The target is a DUF4268 domain-containing protein from Methanosphaera.

Target sequence: MKLSNVKKSLAHLSLKINTQKKHILTQIWIKNNNELFEYLFTNKETIEEELGFELFWRNKENNKSSTIGIRRNIDSIKKDNWDEYIKWHIDMGEKFNKVFTPIIKEFENEHC

Starting nanobody, numbered sequentially along the chain: QVQLQESGGGLVQPGGSLRLSCAASGFTSPLFPMRWYRQAPGEEREFVAFISWSEITINYADSVKGRFTISRDNGKNTLYLQMNSLKPEDTAVYFCVAKGLLRPDSWGQGTQVTVSS

Predicted starting complex, target first:
Amino acid sequence: MKLSNVKKSLAHLSLKINTQKKHILTQIWIKNNNELFEYLFTNKETIEEELGFELFWRNKENNKSSTIGIRRNIDSIKKDNWDEYIKWHIDMGEKFNKVFTPIIKEFENEHC
Amino acid sequence: QVQLQESGGGLVQPGGSLRLSCAASGFTSPLFPMRWYRQAPGEEREFVAFISWSEITINYADSVKGRFTISRDNGKNTLYLQMNSLKPEDTAVYFCVAKGLLRPDSWGQGTQVTVSS
Repeated sequence: MKLSNVKKSLAHLSLKINTQKKHILTQIWIKNNNELFEYLFTNKETIEEELGFELFWRNKENNKSSTIGIRRNIDSIKKDNWDEYIKWHIDMGEKFNKVFTPIIKEFENEHC
Repeated sequence: QVQLQESGGGLVQPGGSLRLSCAASGFTSPLFPMRWYRQAPGEEREFVAFISWSEITINYADSVKGRFTISRDNGKNTLYLQMNSLKPEDTAVYFCVAKGLLRPDSWGQGTQVTVSS
């Protein structure tokens, strides 16, 4: 899922389901851009206050990409729960877009 | 430079209501969460209410929940605090606070609220 009016080469929104590890997640994926990650991380407290929950912050642990997001454990992979997981992804995706898109655009304007 | 100006304070009887406003100017972007704090004489500043710029998150101090409502009008860059069922312990100077990205907090001058018979 693309962030509105953000260059895809900087970052994008990622919505995932992992049935083997029994979780769903919403994250910002940053391709090889330490300056963007540091910009966001310096504003971590403000971003988490804006969203109302804590995020994981992973910077280039195994390669050149970074991720910022939230994971939700799922107790069951029954079909009856799929509507709830889709709703969670939609709601969380909207929240992430509302918060991260304008911040990333301010970064783009300052770091052409 | 960012400037915040509070208004709407005054003297009111217990059980009464007031609506505080905070006009914000000098911001170059709307990306600033906003808060109300208050300070009674001889006391430390106390958090009252928080609203995020996206309005996703709104929080209140336990002492004001159910009585106070924070809101904002981003078109006017104005923060509001509706205070109902006021008690003498709500007497304080009320401050508007804003924090932009990578910026120190900006504070208003405060507006006095006095709840007394």

All structures and outcomes here are computed predictions, not laboratory measurements.

The binder's Ser52, in CDR2, rests against the target's Glu50. What happens with arginine in its place?

Result: The mutant ranks far worse than the starting design and has no reliable modelled pose. A positive charge might seem to suit glutamate, but arginine probably needs more room than there is.

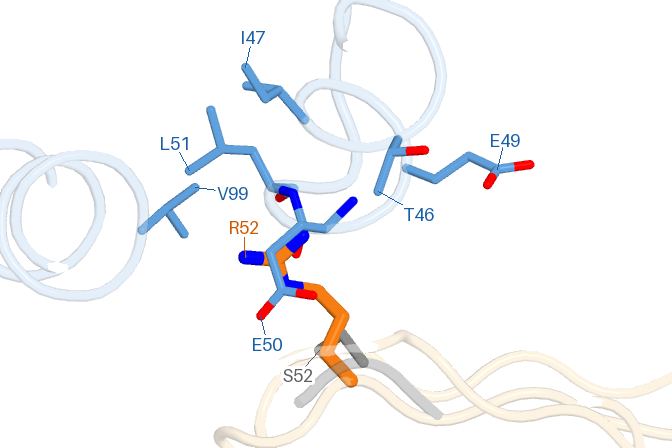
Arginine (orange) in place of Ser52 (gray), overlaid on the earlier pose, with target residues including Glu49 and Glu50 in blue. The close-ups each come from a single predicted structure, whose polar contacts are dashed; a bond that most other predictions lack is treated as absent in the text.

In CDR1, Arg35 forms a salt bridge with the target's Glu49. How does tyrosine fare there?

Result: It ranks worse, and its placement on the target is uncertain. Tyrosine is neutral, so the lost charge pair is the likely cost.

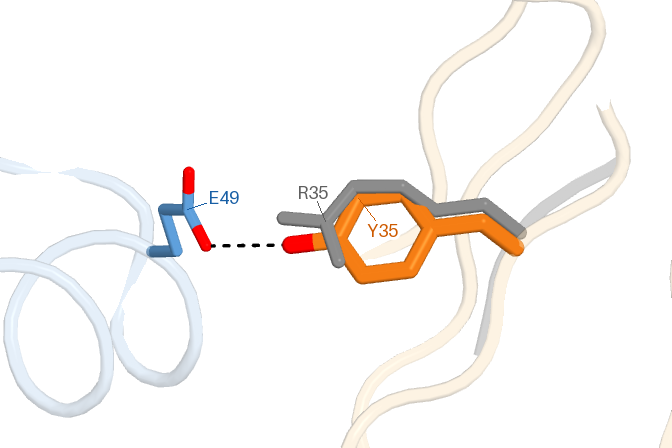
Tyrosine in place of Arg35, with target Glu49.

Ser54 in CDR2 hydrogen-bonds to target Glu50 through both backbone and side chain, and touches target Lys98. What does a swap to histidine do?

Result: The ranking is far worse, with no dependable contacts to inspect. A ring probably cannot reproduce the short reach of serine's hydroxyl.

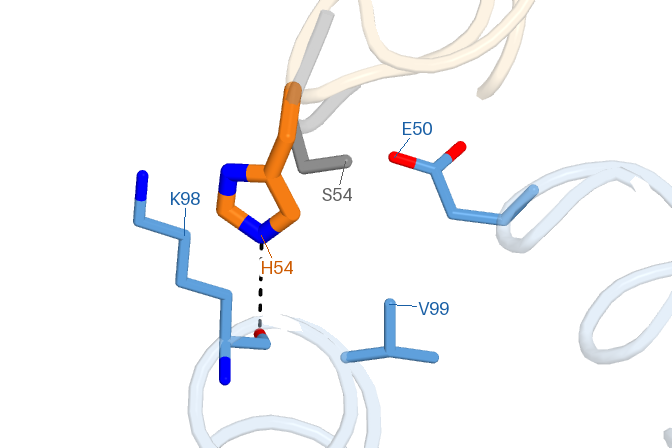
Histidine in place of Ser54, with target Glu50, Lys98 and Val99.

What about tyrosine in place of the binder's Ser52, against target Glu50?

Result: This mutant ranks worse and finds no convincing pose. Tyrosine shares arginine's bulk without its charge, which points toward crowding.

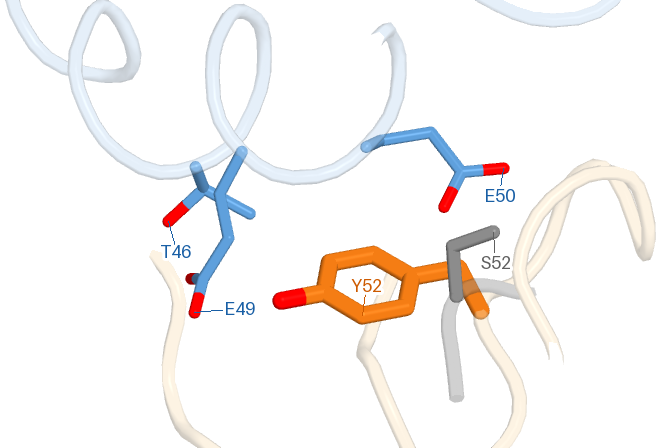
Tyrosine in place of Ser52, with target Thr46, Glu49 and Glu50.

Thr57 in CDR2 hydrogen-bonds to the target backbone at Glu50, Leu51 and Gly52, and lies against that glycine. What follows if it becomes lysine?

Result: The design ranks far worse, and the predicted complex is unreliable. Lysine can donate hydrogen bonds, but its amine probably sits too far out to replace threonine's hydroxyl.

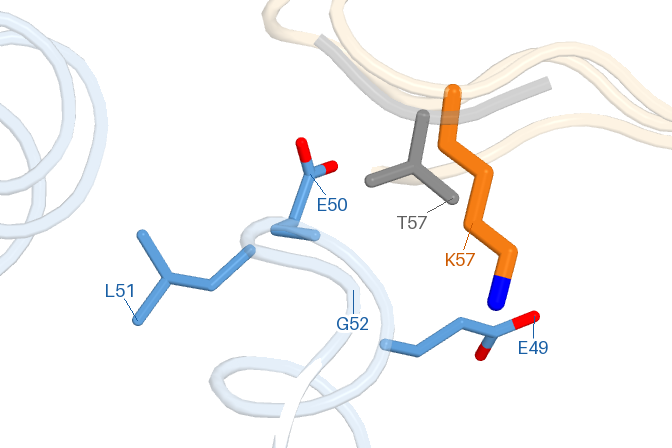
Lysine in place of Thr57, with target Glu50, Leu51 and Gly52.

Suppose threonine replaces the binder's Arg35, the partner of target Glu49. Where does that rank?

Result: Worse, with no trustworthy pose. Both a large and a small neutral residue have now fallen short, suggesting that arginine's charge and reach matter.

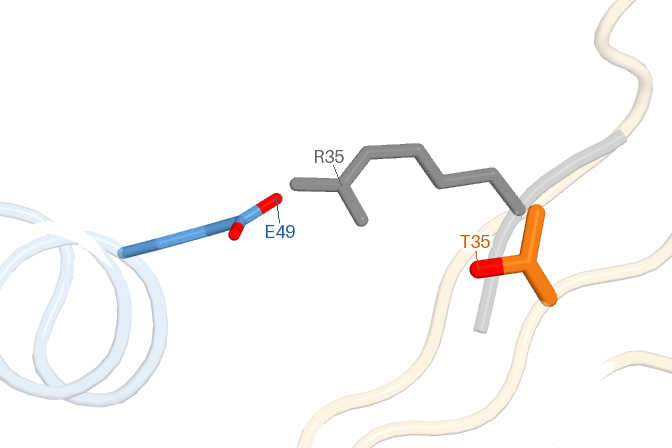
Threonine in place of Arg35, with target Glu49.

How does the binder respond to glutamate in place of Ser54, which bonds to target Glu50 and touches target Lys98?

Result: It ranks worse, and its new contacts cannot be assigned with confidence. Any attraction to the lysine is plausibly outweighed by losing the hydroxyl and setting two acids side by side.

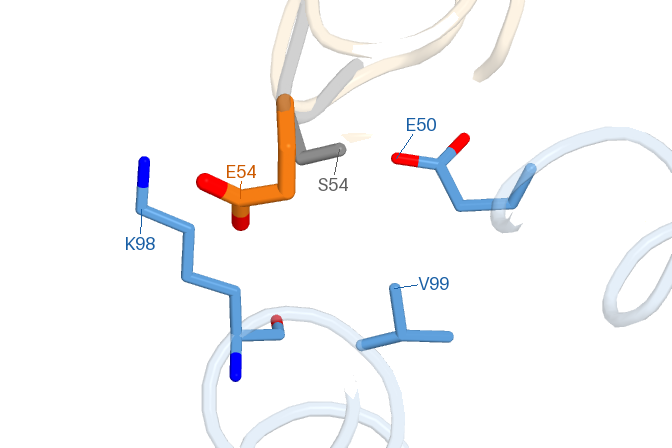
Glutamate in place of Ser54, overlaid on the earlier pose, with target Glu50 and Lys98.

In CDR2, Trp53 lies against target Glu50 and Ile103 and bonds to that glutamate through its backbone, while Ile56 touches target Lys95 and Lys98. What comes of arginine in place of Trp53 together with alanine in place of Ile56?

Result: The pair ranks far worse, leaving no credible pose. Both swaps remove nonpolar surface, a likely cost, though their effects cannot be separated.

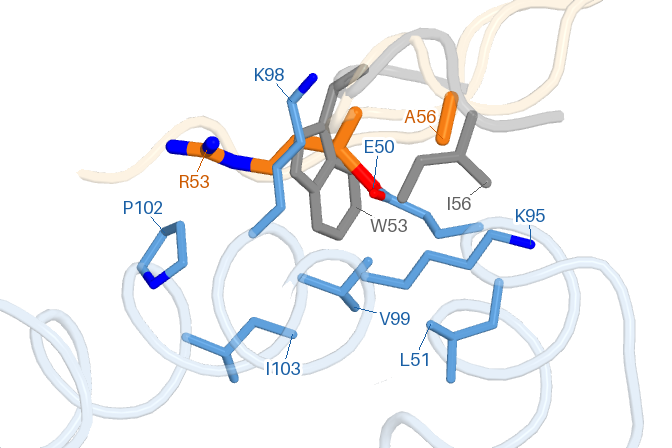
Arginine in place of Trp53 and alanine in place of Ile56, with target Glu50, Lys95, Lys98 and Ile103.

Leu31 in CDR1 contacts target Pro102, Ile103 and Glu106. What if it becomes phenylalanine while tyrosine replaces the binder's Ile56, beside target Lys95 and Lys98?

Result: This mutant ranks far worse and cannot be placed reliably. One or both rings may be too large for surfaces that accommodate branched side chains.

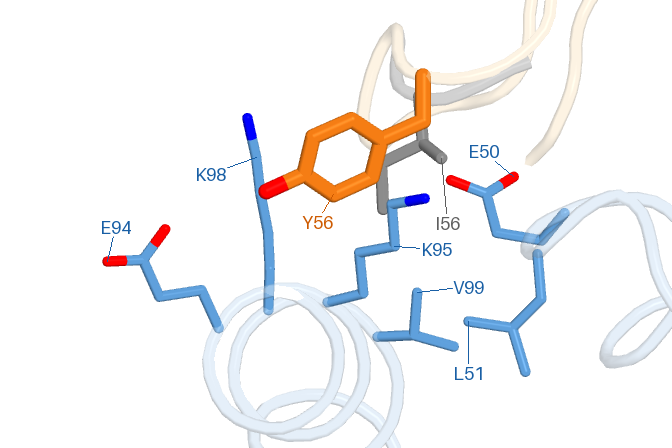
Tyrosine in place of Ile56, with target Glu94, Lys95 and Lys98.

In CDR3, Leu102 touches target Tyr39, Thr42 and Asn43, and its backbone bonds to that asparagine. What does arginine do here?

Result: The ranking is about the same, and the swap is not kept. Arginine retains the backbone bond and the Tyr39 contact and adds a salt bridge to target Glu110. That gain may simply offset the lost packing against Thr42 and Asn43.

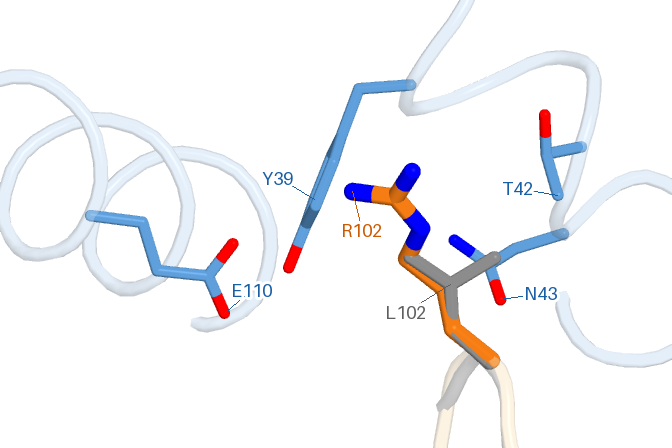
Arginine in place of Leu102, with target Tyr39, Thr42, Asn43 and Glu110.

The binder's Trp53 leans on target Glu50 and Ile103. How does phenylalanine compare?

Result: It ranks better, and this mutant becomes the working design. Phenylalanine keeps both contacts and the backbone bond, and also reaches target Val99. The binder's Ser52 gains a hydrogen bond to target Glu50, while its Thr57 loses the bond to target Leu51 and the packing against target Gly52. The smaller ring probably settles more easily into this nonpolar patch.

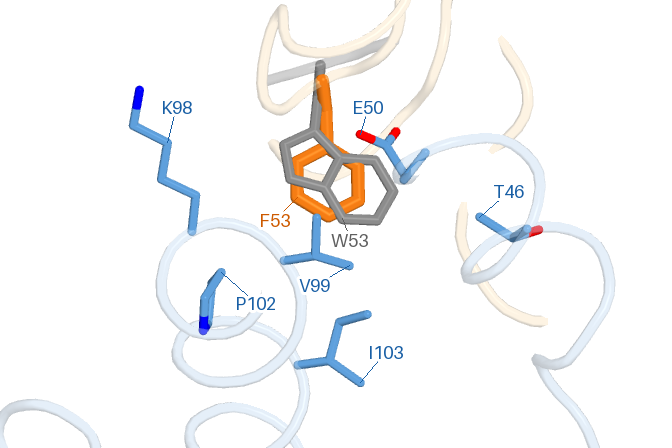
Phenylalanine in place of Trp53, with target Glu50, Val99 and Ile103.

Thr57 of the working design still bonds to the target backbone at Glu50 and Gly52. What happens with leucine in its place?

Result: The mutant ranks far worse, and its pose is doubtful. Leucine has no hydroxyl, so, as with lysine, the likely loss is close-range hydrogen bonding.

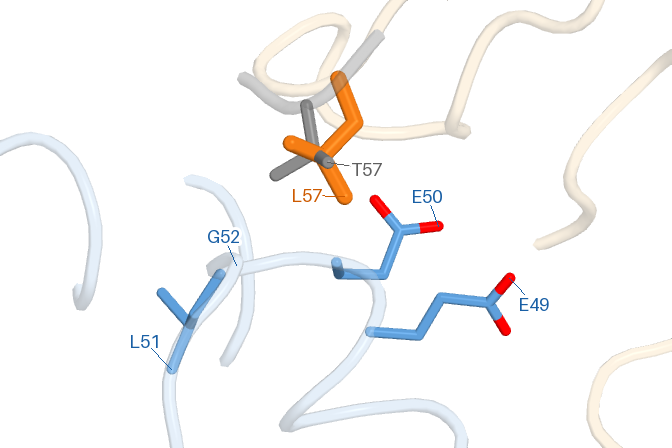
Leucine in place of Thr57, with target Glu50, Leu51 and Gly52.

The binder's Ser52 now both touches and hydrogen-bonds to target Glu50. Where does a swap to histidine leave the design?

Result: It ranks far worse, without a dependable pose. Three chemically different large residues have now lost ground here, consistent with a tight space.

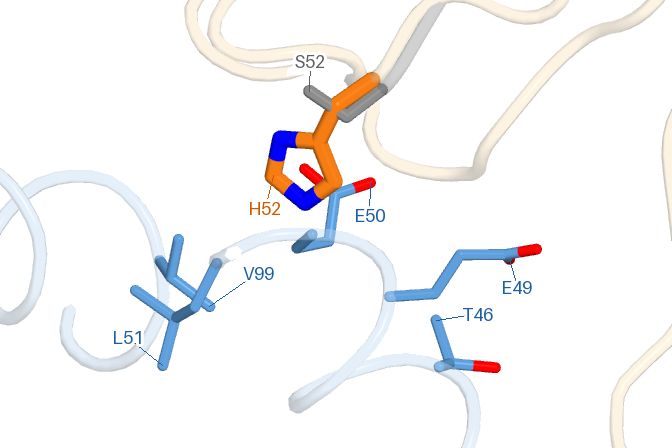
Histidine in place of Ser52, overlaid on the earlier pose, with target Thr46, Glu49 and Glu50.

Take alanine in place of the binder's Ser52, which bonds to target Glu50, plus asparagine in place of its Leu102, now touching target Thr42 and Asn43. How does the combination fare?

Result: It ranks better, and both swaps join the working design. Ala52 still touches the glutamate but has no hydroxyl to bond with it. Asn102 keeps the backbone bond to Asn43 without leucine's packing, and the binder's Leu101 loses contact with target Thr46. These losses do not explain the gain. Alanine may fit the tight space, or asparagine its polar surroundings, but neither can be credited alone.

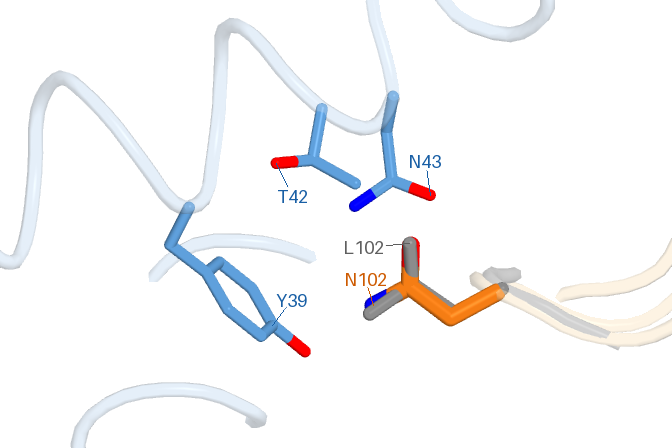
Asparagine in place of Leu102, with target Tyr39, Thr42 and Asn43.

The binder's Ser54 still bonds to target Glu50 and touches target Lys98. What if it becomes glycine?

Result: The mutant ranks worse. The backbone bond survives, but the side-chain bond and lysine contact go. The binder's Phe53 stops packing against target Glu50 and Ile103, its Leu31 trades target Pro102 for Glu50, and its Pro30 meets target Pro102 and Glu106. Serine's hydroxyl probably helps hold the loop in position.

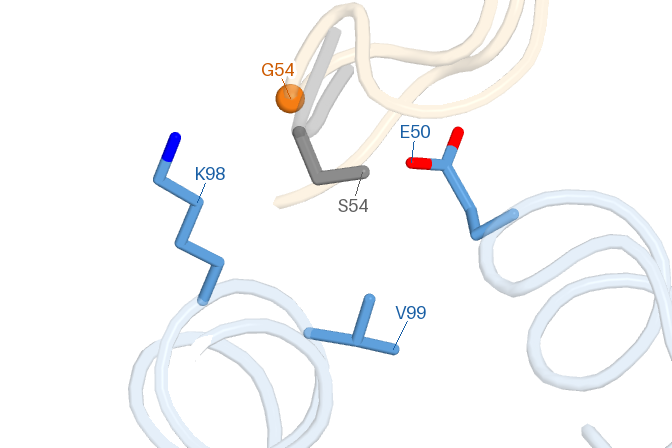
Glycine in place of Ser54, with target Glu50, Lys98 and Val99.

Gly100 in CDR3 makes no lasting contact with the target. What is the effect of proline there?

Result: The design ranks better, and proline is carried forward. It makes no consistent contact either, so direct interactions offer no explanation. Proline restricts the backbone and may steady CDR3 in a shape that suits the target.

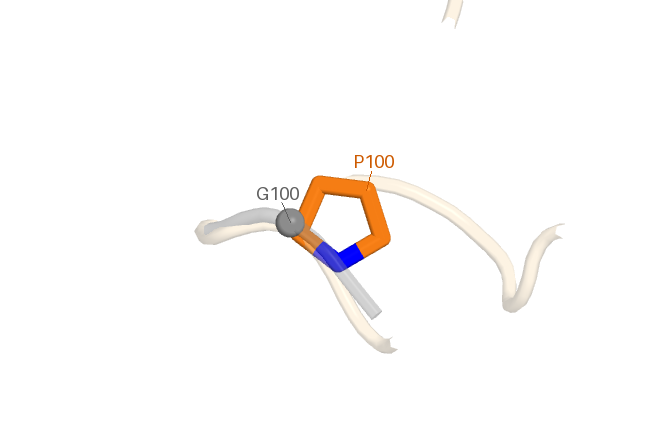
Proline in place of Gly100, with no target residue near enough to draw.

Phe50 in CDR2 rests against target Glu49, and the binder's Asn102 now bonds to target Asn43 through both backbone and side chain. What about leucine in place of Phe50 with arginine in place of Asn102?

Result: The pair ranks far worse, so the working design stands. Leu50 only grazes the glutamate. Arg102 keeps the backbone bond, loses the side-chain one, touches target Tyr39 and Thr42, and pairs with target Glu110, while the binder's Leu101 regains target Thr46. Arginine was tolerated earlier, so suspicion falls on the lost ring, although that comparison was against leucine in a different design.

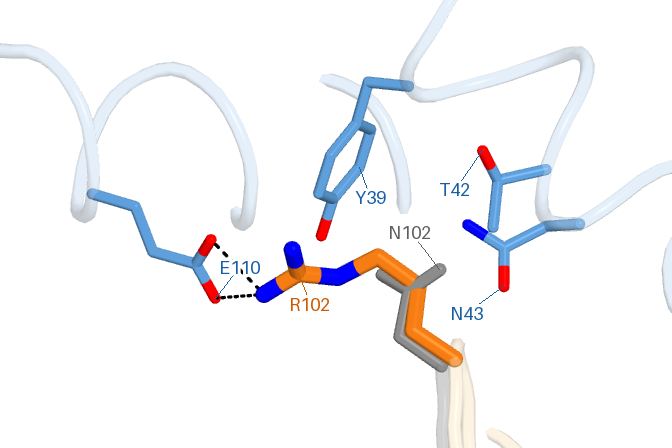
Arginine in place of Asn102, with target Tyr39, Thr42, Asn43 and Glu110.

The best design overall carries alanine in place of Ser52, phenylalanine in place of Trp53, proline in place of Gly100 and asparagine in place of Leu102. It ranks far better than the start, and its interface is predicted with confidence.

Final sequence: QVQLQESGGGLVQPGGSLRLSCAASGFTSPLFPMRWYRQAPGEEREFVAFIAFSEITINYADSVKGRFTISRDNGKNTLYLQMNSLKPEDTAVYFCVAKPLNRPDSWGQGTQVTVSS

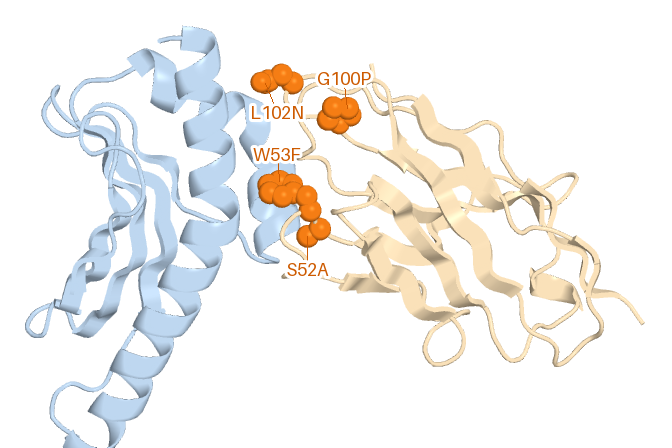
The final complex, with the target pale blue, the binder pale orange and the changed side chains as orange spheres.

The predictions favor a binder whose CDR2 fits closely around the target's Glu50. That means a small residue at binder position 52, phenylalanine over tryptophan at 53, serine at 54 to bond with the glutamate, and threonine at 57 to bond with the target backbone. The neighbouring target Glu49 appears best served by the charge of the binder's Arg35 and, less certainly, the ring of its Phe50.

Around this core, the modelled binder lays branched nonpolar side chains at 31, 56 and 101 against the target's helices. Its Ser29 bonds to target Glu106, its Pro33 touches target Thr46, and its Lys99 pairs with target Glu45. In CDR3, proline is favored at 100, while position 102 accepts varied side chains, all keeping the backbone bond to target Asn43.

The predictions argue against bulk at binder position 52, losing the hydroxyl at 54 or 57, and removing the charge at 35. On the weaker evidence of paired swaps, they also discourage stripping nonpolar surface from 53 and 56, or putting rings at 31 and 56.